Scientist: The target is a TfoX N-terminal domain-containing protein from the Bacteroidota/Chlorobiota group.

Target sequence: MKKKIPFQFILDYLHPLDITIKPMFGCHAIYAGGKILLIARKKEDHKDANGVWIATGKEHHESLRKELPGMHSVYVLSNGKSETGWQMIHEDADDFEEAVTRVCELILKGDDRIGKIPKSRKKKKV

Starting binder: SMKEEIMEFFNDLADVALEDHPEIAEKARREFRKKLKKMSKEEEKKAWEDILQILGKAVKEAEKQ

The two are predicted to dock like this:
Amino acid sequence: MKKKIPFQFILDYLHPLDITIKPMFGCHAIYAGGKILLIARKKEDHKDANGVWIATGKEHHESLRKELPGMHSVYVLSNGKSETGWQMIHEDADDFEEAVTRVCELILKGDDRIGKIPKSRKKKKV
Amino acid sequence: SMKEEIMEFFNDLADVALEDHPEIAEKARREFRKKLKKMSKEEEKKAWEDILQILGKAVKEAEKQ
Repeated sequence: MKKKIPFQFILDYLHPLDITIKPMFGCHAIYAGGKILLIARKKEDHKDANGVWIATGKEHHESLRKELPGMHSVYVLSNGKSETGWQMIHEDADDFEEAVTRVCELILKGDDRIGKIPKSRKKKKV
Repeated sequence: SMKEEIMEFFNDLADVALEDHPEIAEKARREFRKKLKKMSKEEEKKAWEDILQILGKAVKEAEKQ
């Protein structure tokens, strides 16, 4: 089965991994190794959320932003401008493809700053 | 089922967004599950707006702690 997502070039980079994609509401959640890694989103509503979302933790934002200067919080989830674990690169960023490629390279290297094991499913992943 | 898939999606979003606030995350999951249980098939197609509302409220609540 051919997988289709917004920003298809992501799959070209991640193909060495055994990825699973779950489409929901114009979001395409990308998993590998039991972790949620990325969400690719491109829809007509909430266009400020269009792009690639990166599952990470607040403790990693400073170091990741040094490599990905345009990375910012997903505004639609951060109503009070709070930082959360969800970060993104907007589809209209001048360096969008370069930045998302660097994210994919980090994932391929096994960078632990990217990806979270869902708490509701941790016991099932042993 | 579609409801199970929507709930799993909500959980995955919440696990990352509210990682440091497990009690707030659980409250948000209960609130969304209750609303999802009552949704028609047509309402399920638009559940994204309910997800955003409930997660946004929960993130704001977490910010106050």

Every structure and binding effect here is a computational prediction, not a measurement.

The first variant is E5A+D12V. Binder E5 grazes target M24, while D12 hydrogen-bonds to target Y31, meets I36 and P118, and forms a salt bridge with R121. What happens?

Colleague: It is predicted to bind about the same, so the starting design stays the template. V12 lies against target M24, I36 and W86, and this hydrophobic contact may offset the lost polar bonds.

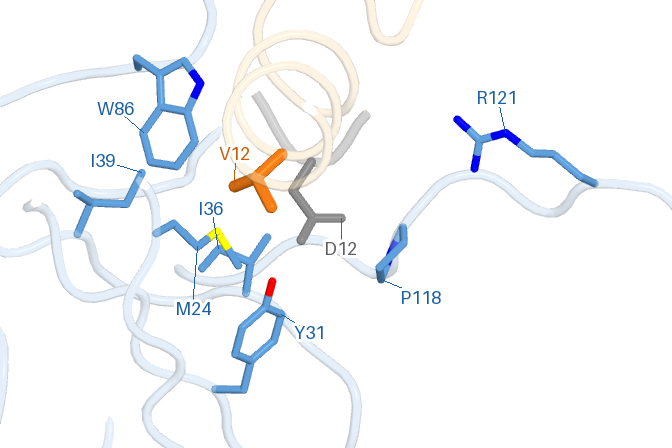
D12V near target M24, Y31, I36 and R121, with the old side chain gray, the new one orange and target residues blue. In every panel, a dashed line is a polar contact in that particular model; the text goes by what most predictions agree on, which may be fewer bonds.

Scientist: What about E8Y+K45L? E8 forms salt bridges with target K22 and R121, and K45 brushes target F25.

Colleague: Predicted binding hardly changes, and the template stays. Both new side chains make only glancing contact, so E8's salt bridges seem dispensable.

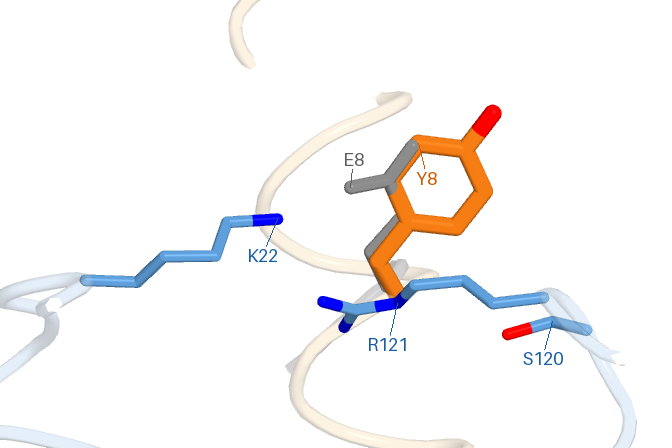
E8Y with target K22, S120 and R121.

Scientist: And F9M+E49Y? F9 rests on target M24, F25 and C27; E49 hydrogen-bonds to target H46, near the like-charged D45.

Colleague: That pair is predicted to bind worse and is dropped. Y49 loses the hydrogen bond, M9 meets target M24 and A29, and binder A47 and I51 also leave target F25. Either substitution could be responsible.

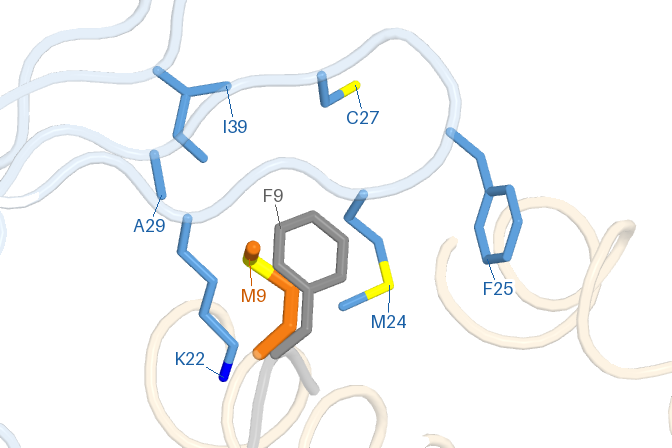
F9M with target M24, F25, C27 and A29.

Scientist: Next is E5Q+E63L. E5 skims target M24, and E63 hydrogen-bonds to target S82.

Colleague: No real difference is predicted, so neither is kept. L63 still touches target S82, suggesting that the hydrogen bond adds little.

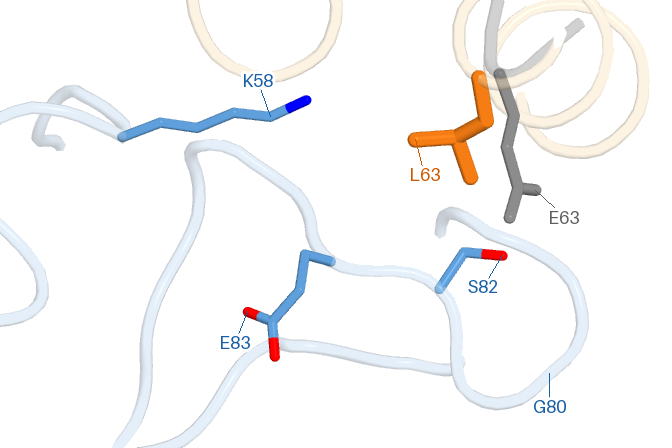
E63L with target S82 and E83.

Scientist: How does W48F+E63K fare? W48 sits against target F25 and W53, and E63 has that bond to S82.

Colleague: It is predicted to bind better and becomes the template. F48 contacts target F25 and H46, binder L13 gains target W53, and K63 only grazes target S82. The smaller ring may fit more comfortably, though the charge reversal could also contribute.

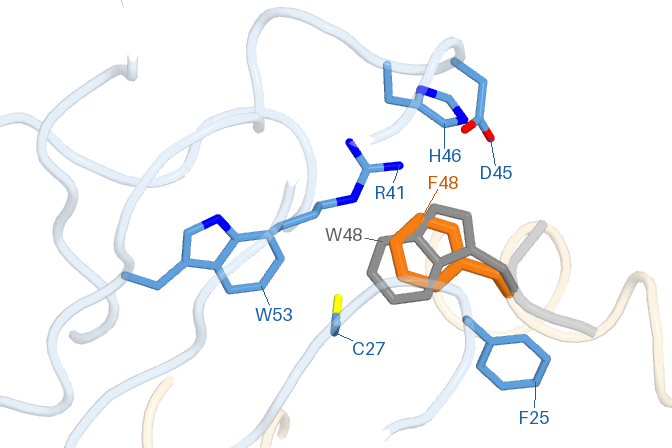
W48F with target F25, H46 and W53.

Scientist: Consider F9E+K45I. F9 covers target M24, F25 and C27, while K45 is at the fringe of F25.

Colleague: The variant is predicted to bind worse and is set aside. E9 hydrogen-bonds to the backbone of target F25, but a charge in this greasy patch probably pays for shedding water. I45 makes no lasting contact.

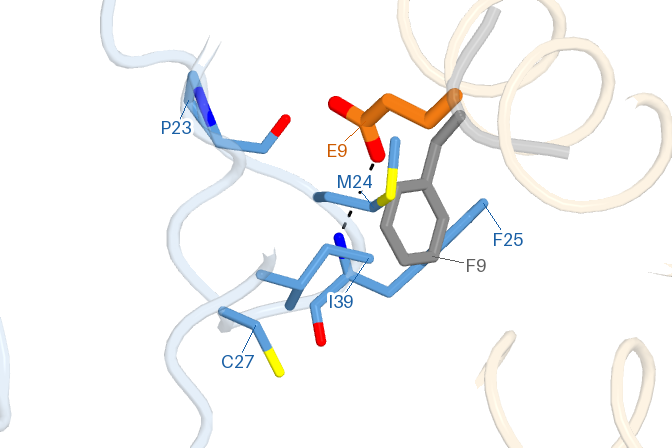
F9E with target P23, M24 and F25.

Scientist: What of F48K+L55R? F48 lies against target F25 and H46, and L55 lightly touches target L77.

Colleague: It is predicted to bind far worse, so the template holds. The binder shifts, K48 just reaches target M24, and R55 finds no stable partner. Two charges replacing hydrophobic side chains probably unsettle this face of helix 3.

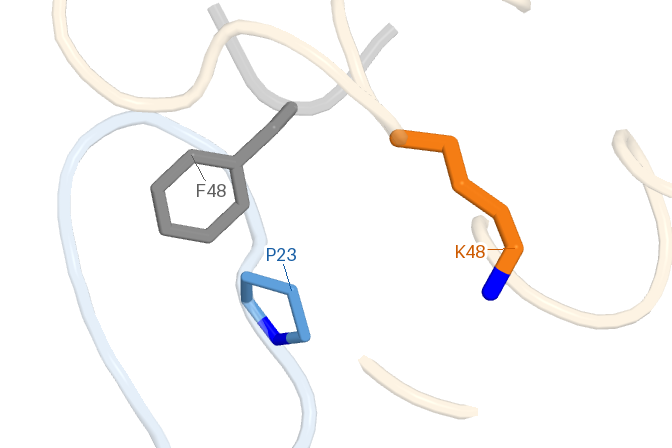
F48K near target P23, with the old binder overlaid on the new pose.

Scientist: Now R29K+K60Q, where neither original residue has a steady contact with the target?

Colleague: This one is predicted to bind better and is the new template. K29 stays off the interface, and Q60 brushes target S78 and N79. Elsewhere, binder E19 and D20 gain target G57 and K58, while D12 trades I36 for P118. The substituted residues' own contacts don't explain the gain.

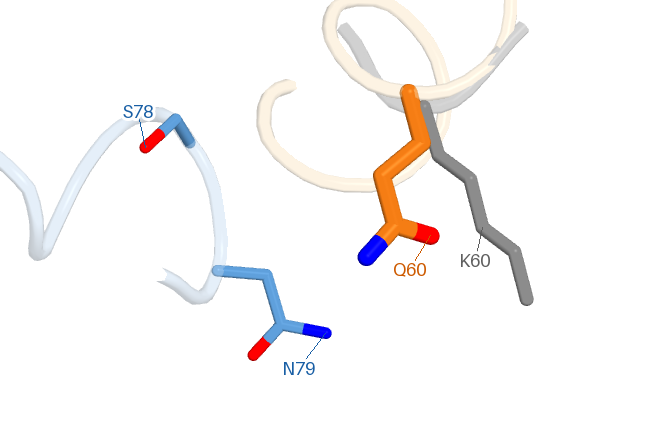
K60Q with target S78 and N79.

Scientist: Take E5Y+V16A. E5 is at the edge of target M24; V16 nestles among target A55, G85, W86 and K116.

Colleague: The pair is predicted to bind much worse and is discarded. Y5 adds contacts around target K22 and M24. A16 retains target W86 and makes a backbone hydrogen bond with G85, but binder L13 loses its hold on W86. Alanine may leave this hollow underfilled.

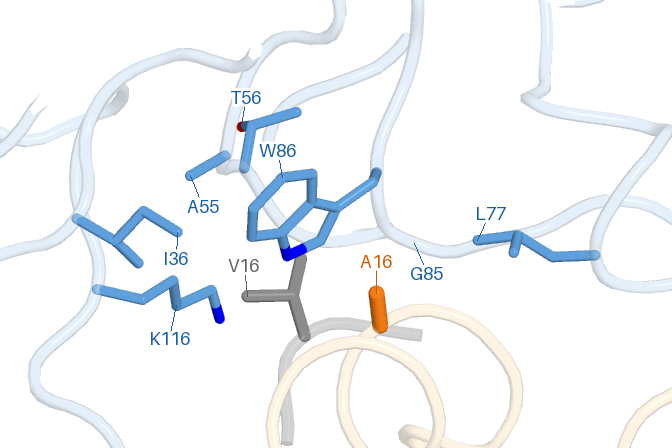
V16A with target A55, G85, W86 and K116.

Scientist: And K45F+L55Y? K45 skims target F25, and L55 now leans on target L77.

Colleague: Far worse binding is predicted, leaving the template unchanged. Both rings keep those partners, but binder E19 and D20 lose target G57 and K58, including D20's salt bridge. The added bulk may alter how the binder sits.

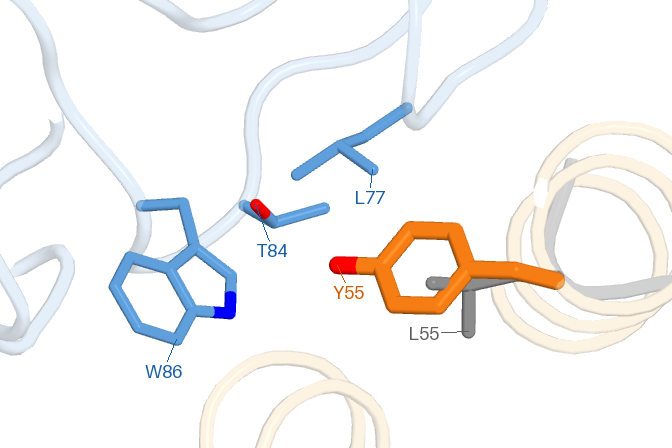
L55Y with target L77, T84 and W86.

Scientist: What comes of E5D+F48V? E5 grazes target M24, and F48 contacts target F25 and H46.

Colleague: It too is predicted to bind far worse and is not kept. V48 meets target M24 and F25 but misses H46, and binder F9 slips off F25. Together with the lysine variant, this suggests that position 48 prefers a ring, though neither isolates it.

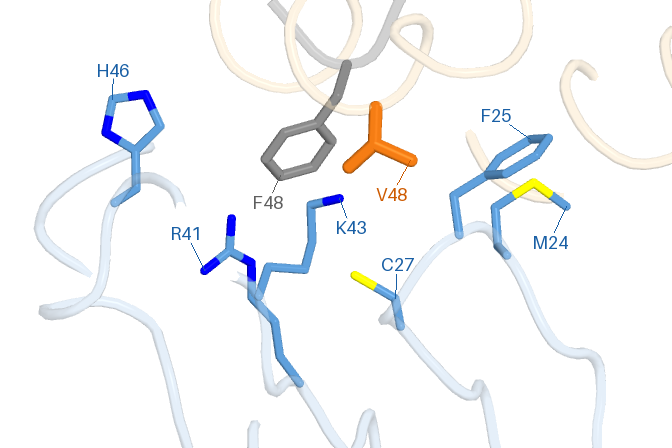
F48V with target M24, F25 and H46.

Scientist: Then D12Q+E19S. D12 bonds to target Y31 and R121; E19 forms a salt bridge with target K116, close to G57 and the like-charged E59.

Colleague: The template stays, as this is predicted to bind much worse. Q12 keeps the hydrogen bond to target Y31, but both salt bridges go, as does binder D20's with target K58. Since D12V was tolerated earlier, E19S is the likelier cause.

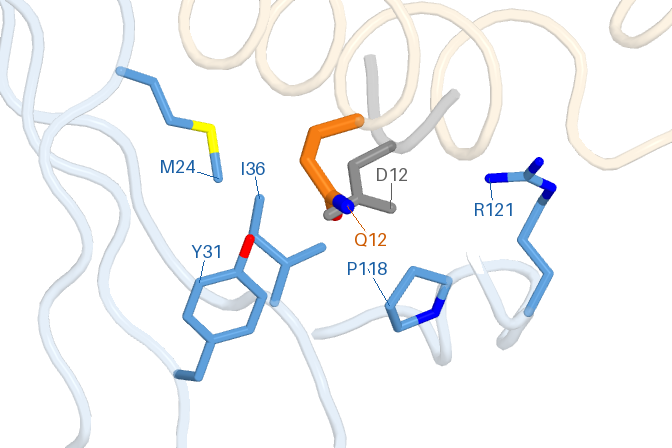
D12Q with target M24, Y31, I36, P118 and R121.

Scientist: How about I6W+A17W? I6 rests on target M24 and F25, and A17 lightly touches target T84, G85 and W86.

Colleague: They are predicted to bind far worse and are dropped. W6 keeps the same partners and W17 reaches target W53 and V74, but binder F48 leaves target F25, and the binder's loop leaves G57 and K58. Two tryptophans may crowd the interface.

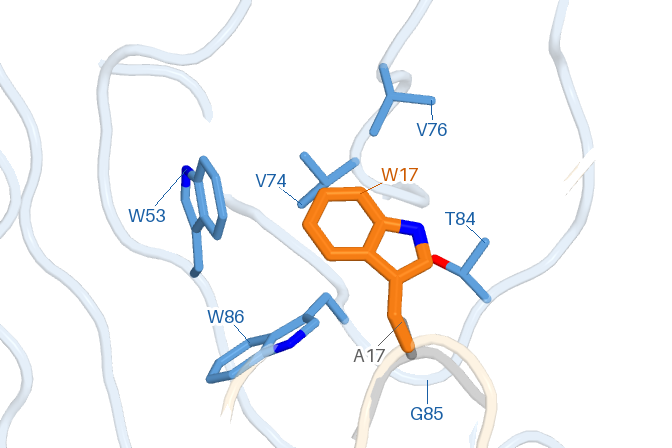
A17W with target W53, V74, T84 and W86.

Scientist: And E5W+E19L, changing the residue beside target M24 and the one paired with target K116?

Colleague: That variant is predicted to bind worse, so it goes no further. W5 lies on target M24, and L19 touches K116 without a salt bridge. Losing the charge pair is again a plausible cause.

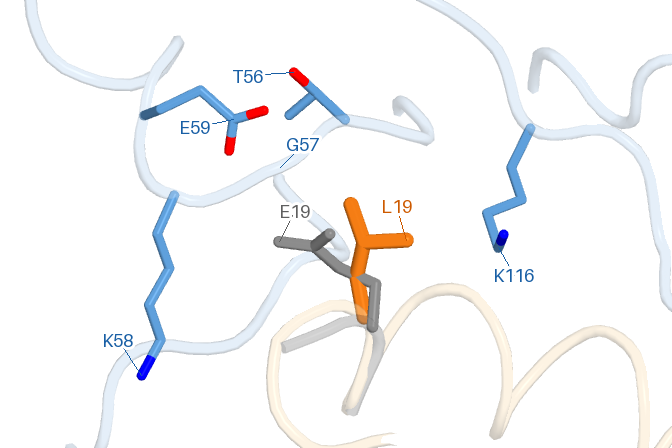
E19L with target G57, E59 and K116.

Scientist: Next, M2F+F9V. M2 brushes target M24, and F9 spans target M24, F25 and C27.

Colleague: It is predicted to bind about equally well, and the template is retained. F2 has no stable contact, V9 meets target K22, M24 and A29, and binder F10 moves onto M24, perhaps compensating. Position 9 apparently can do without a ring.

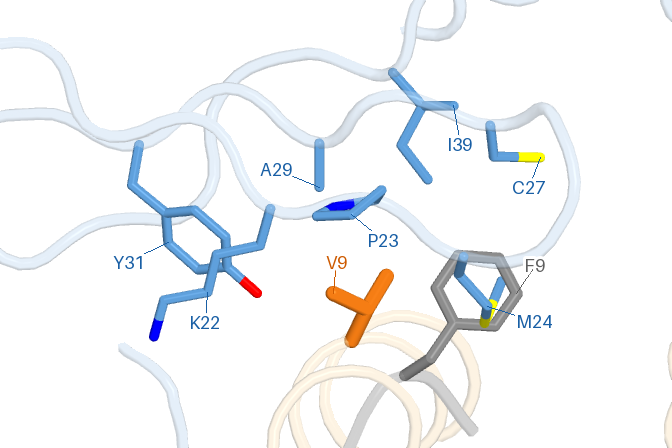
F9V with target K22, M24 and A29.

Scientist: What about V16W+A17F? V16 fits among target A55, G85, W86 and K116, with A17 just reaching target T84, G85 and W86.

Colleague: The prediction is worse binding, so neither is adopted. F17 gains target W53, V74 and L77, but W16 touches only I36 and W86, and binder D12 loses its bond to target Y31. Tryptophan may be too large for valine's place.

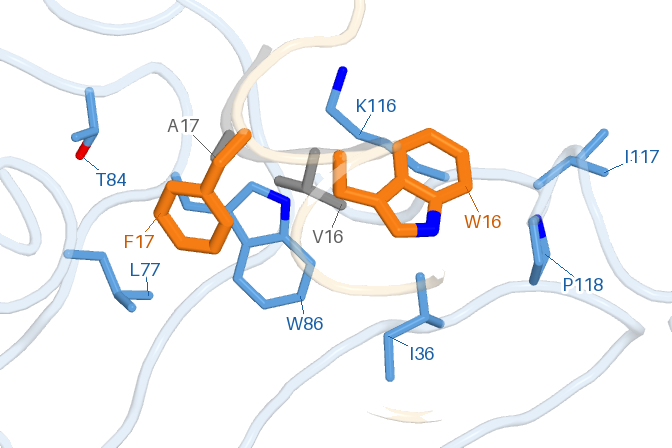
V16W+A17F with target I36, L77, T84, W86 and K116.

Scientist: And L13K+E19Y? L13 lies against target W86 and hydrogen-bonds to it through the backbone, while E19 pairs with target K116.

Colleague: It is predicted to bind far worse and is discarded. The binder has no reliable placement, so contacts can't be read. A charge beside target W86, added to the lost salt bridge, may be too disruptive.

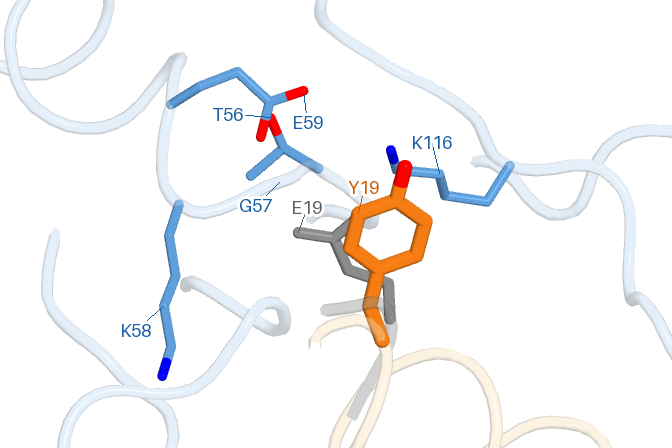
E19Y with target G57, E59 and K116, the variant overlaid on the template's pose.

Scientist: How does D15Y+E44Q do? D15 hydrogen-bonds to the backbone of target K119, and E44 grazes target F25.

Colleague: This is predicted to bind worse, and the template stands. Q44 changes little, while Y15 touches target K119 without the hydrogen bond. That loss, with the negative charge beside a lysine, probably matters more.

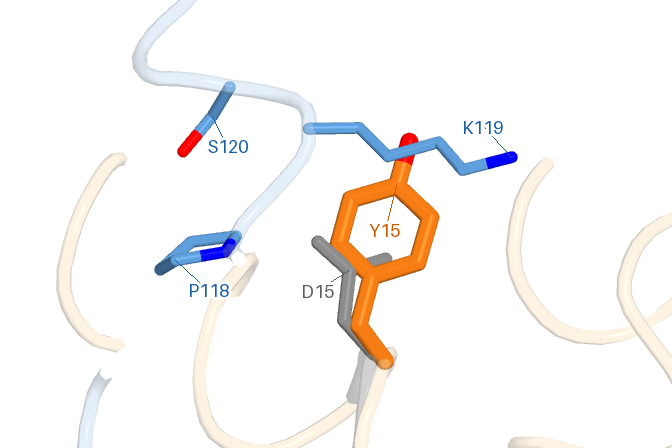
D15Y with target P118, K119 and S120.

Scientist: Which design is best overall?

Colleague: The template carrying R29K+W48F+K60Q+E63K, which is predicted to bind far better than the start, with a confidently modelled interface.

Final binder: SMKEEIMEFFNDLADVALEDHPEIAEKAKREFRKKLKKMSKEEEKKAFEDILQILGKAVQEAKKQ

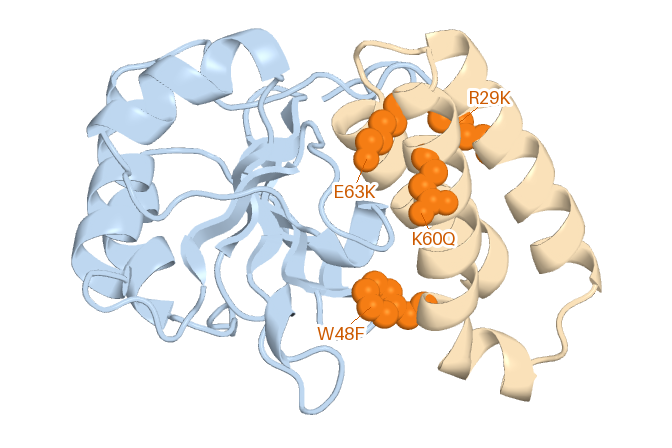
The final complex, with the target pale blue, the binder pale orange and side chains that differ from the start as orange spheres.

Scientist: So what does this target want from a binder?

Colleague: With substitutions always paired, individual preferences are inferences. The predictions favor hydrophobic cover for target F25 and its neighbors from binder I6, F9, A47, F48 and I51, with phenylalanine at 48 and some latitude at 9. Around target W86 they favor binder L13, V16 and a small residue at 17, while binder L52, L55 and V59 cover target V76 to S78.

At the rim, they favor acidic binder residues at 15, 19 and 20, facing target K119, K116 and K58. The polar bonds of binder positions 8, 12 and 63 look more negotiable. They disfavor charges at 9, 13, 48 and 55, shrinking 16 or 48 further, and bulky rings at 16, 17 or 55, even where those add contacts.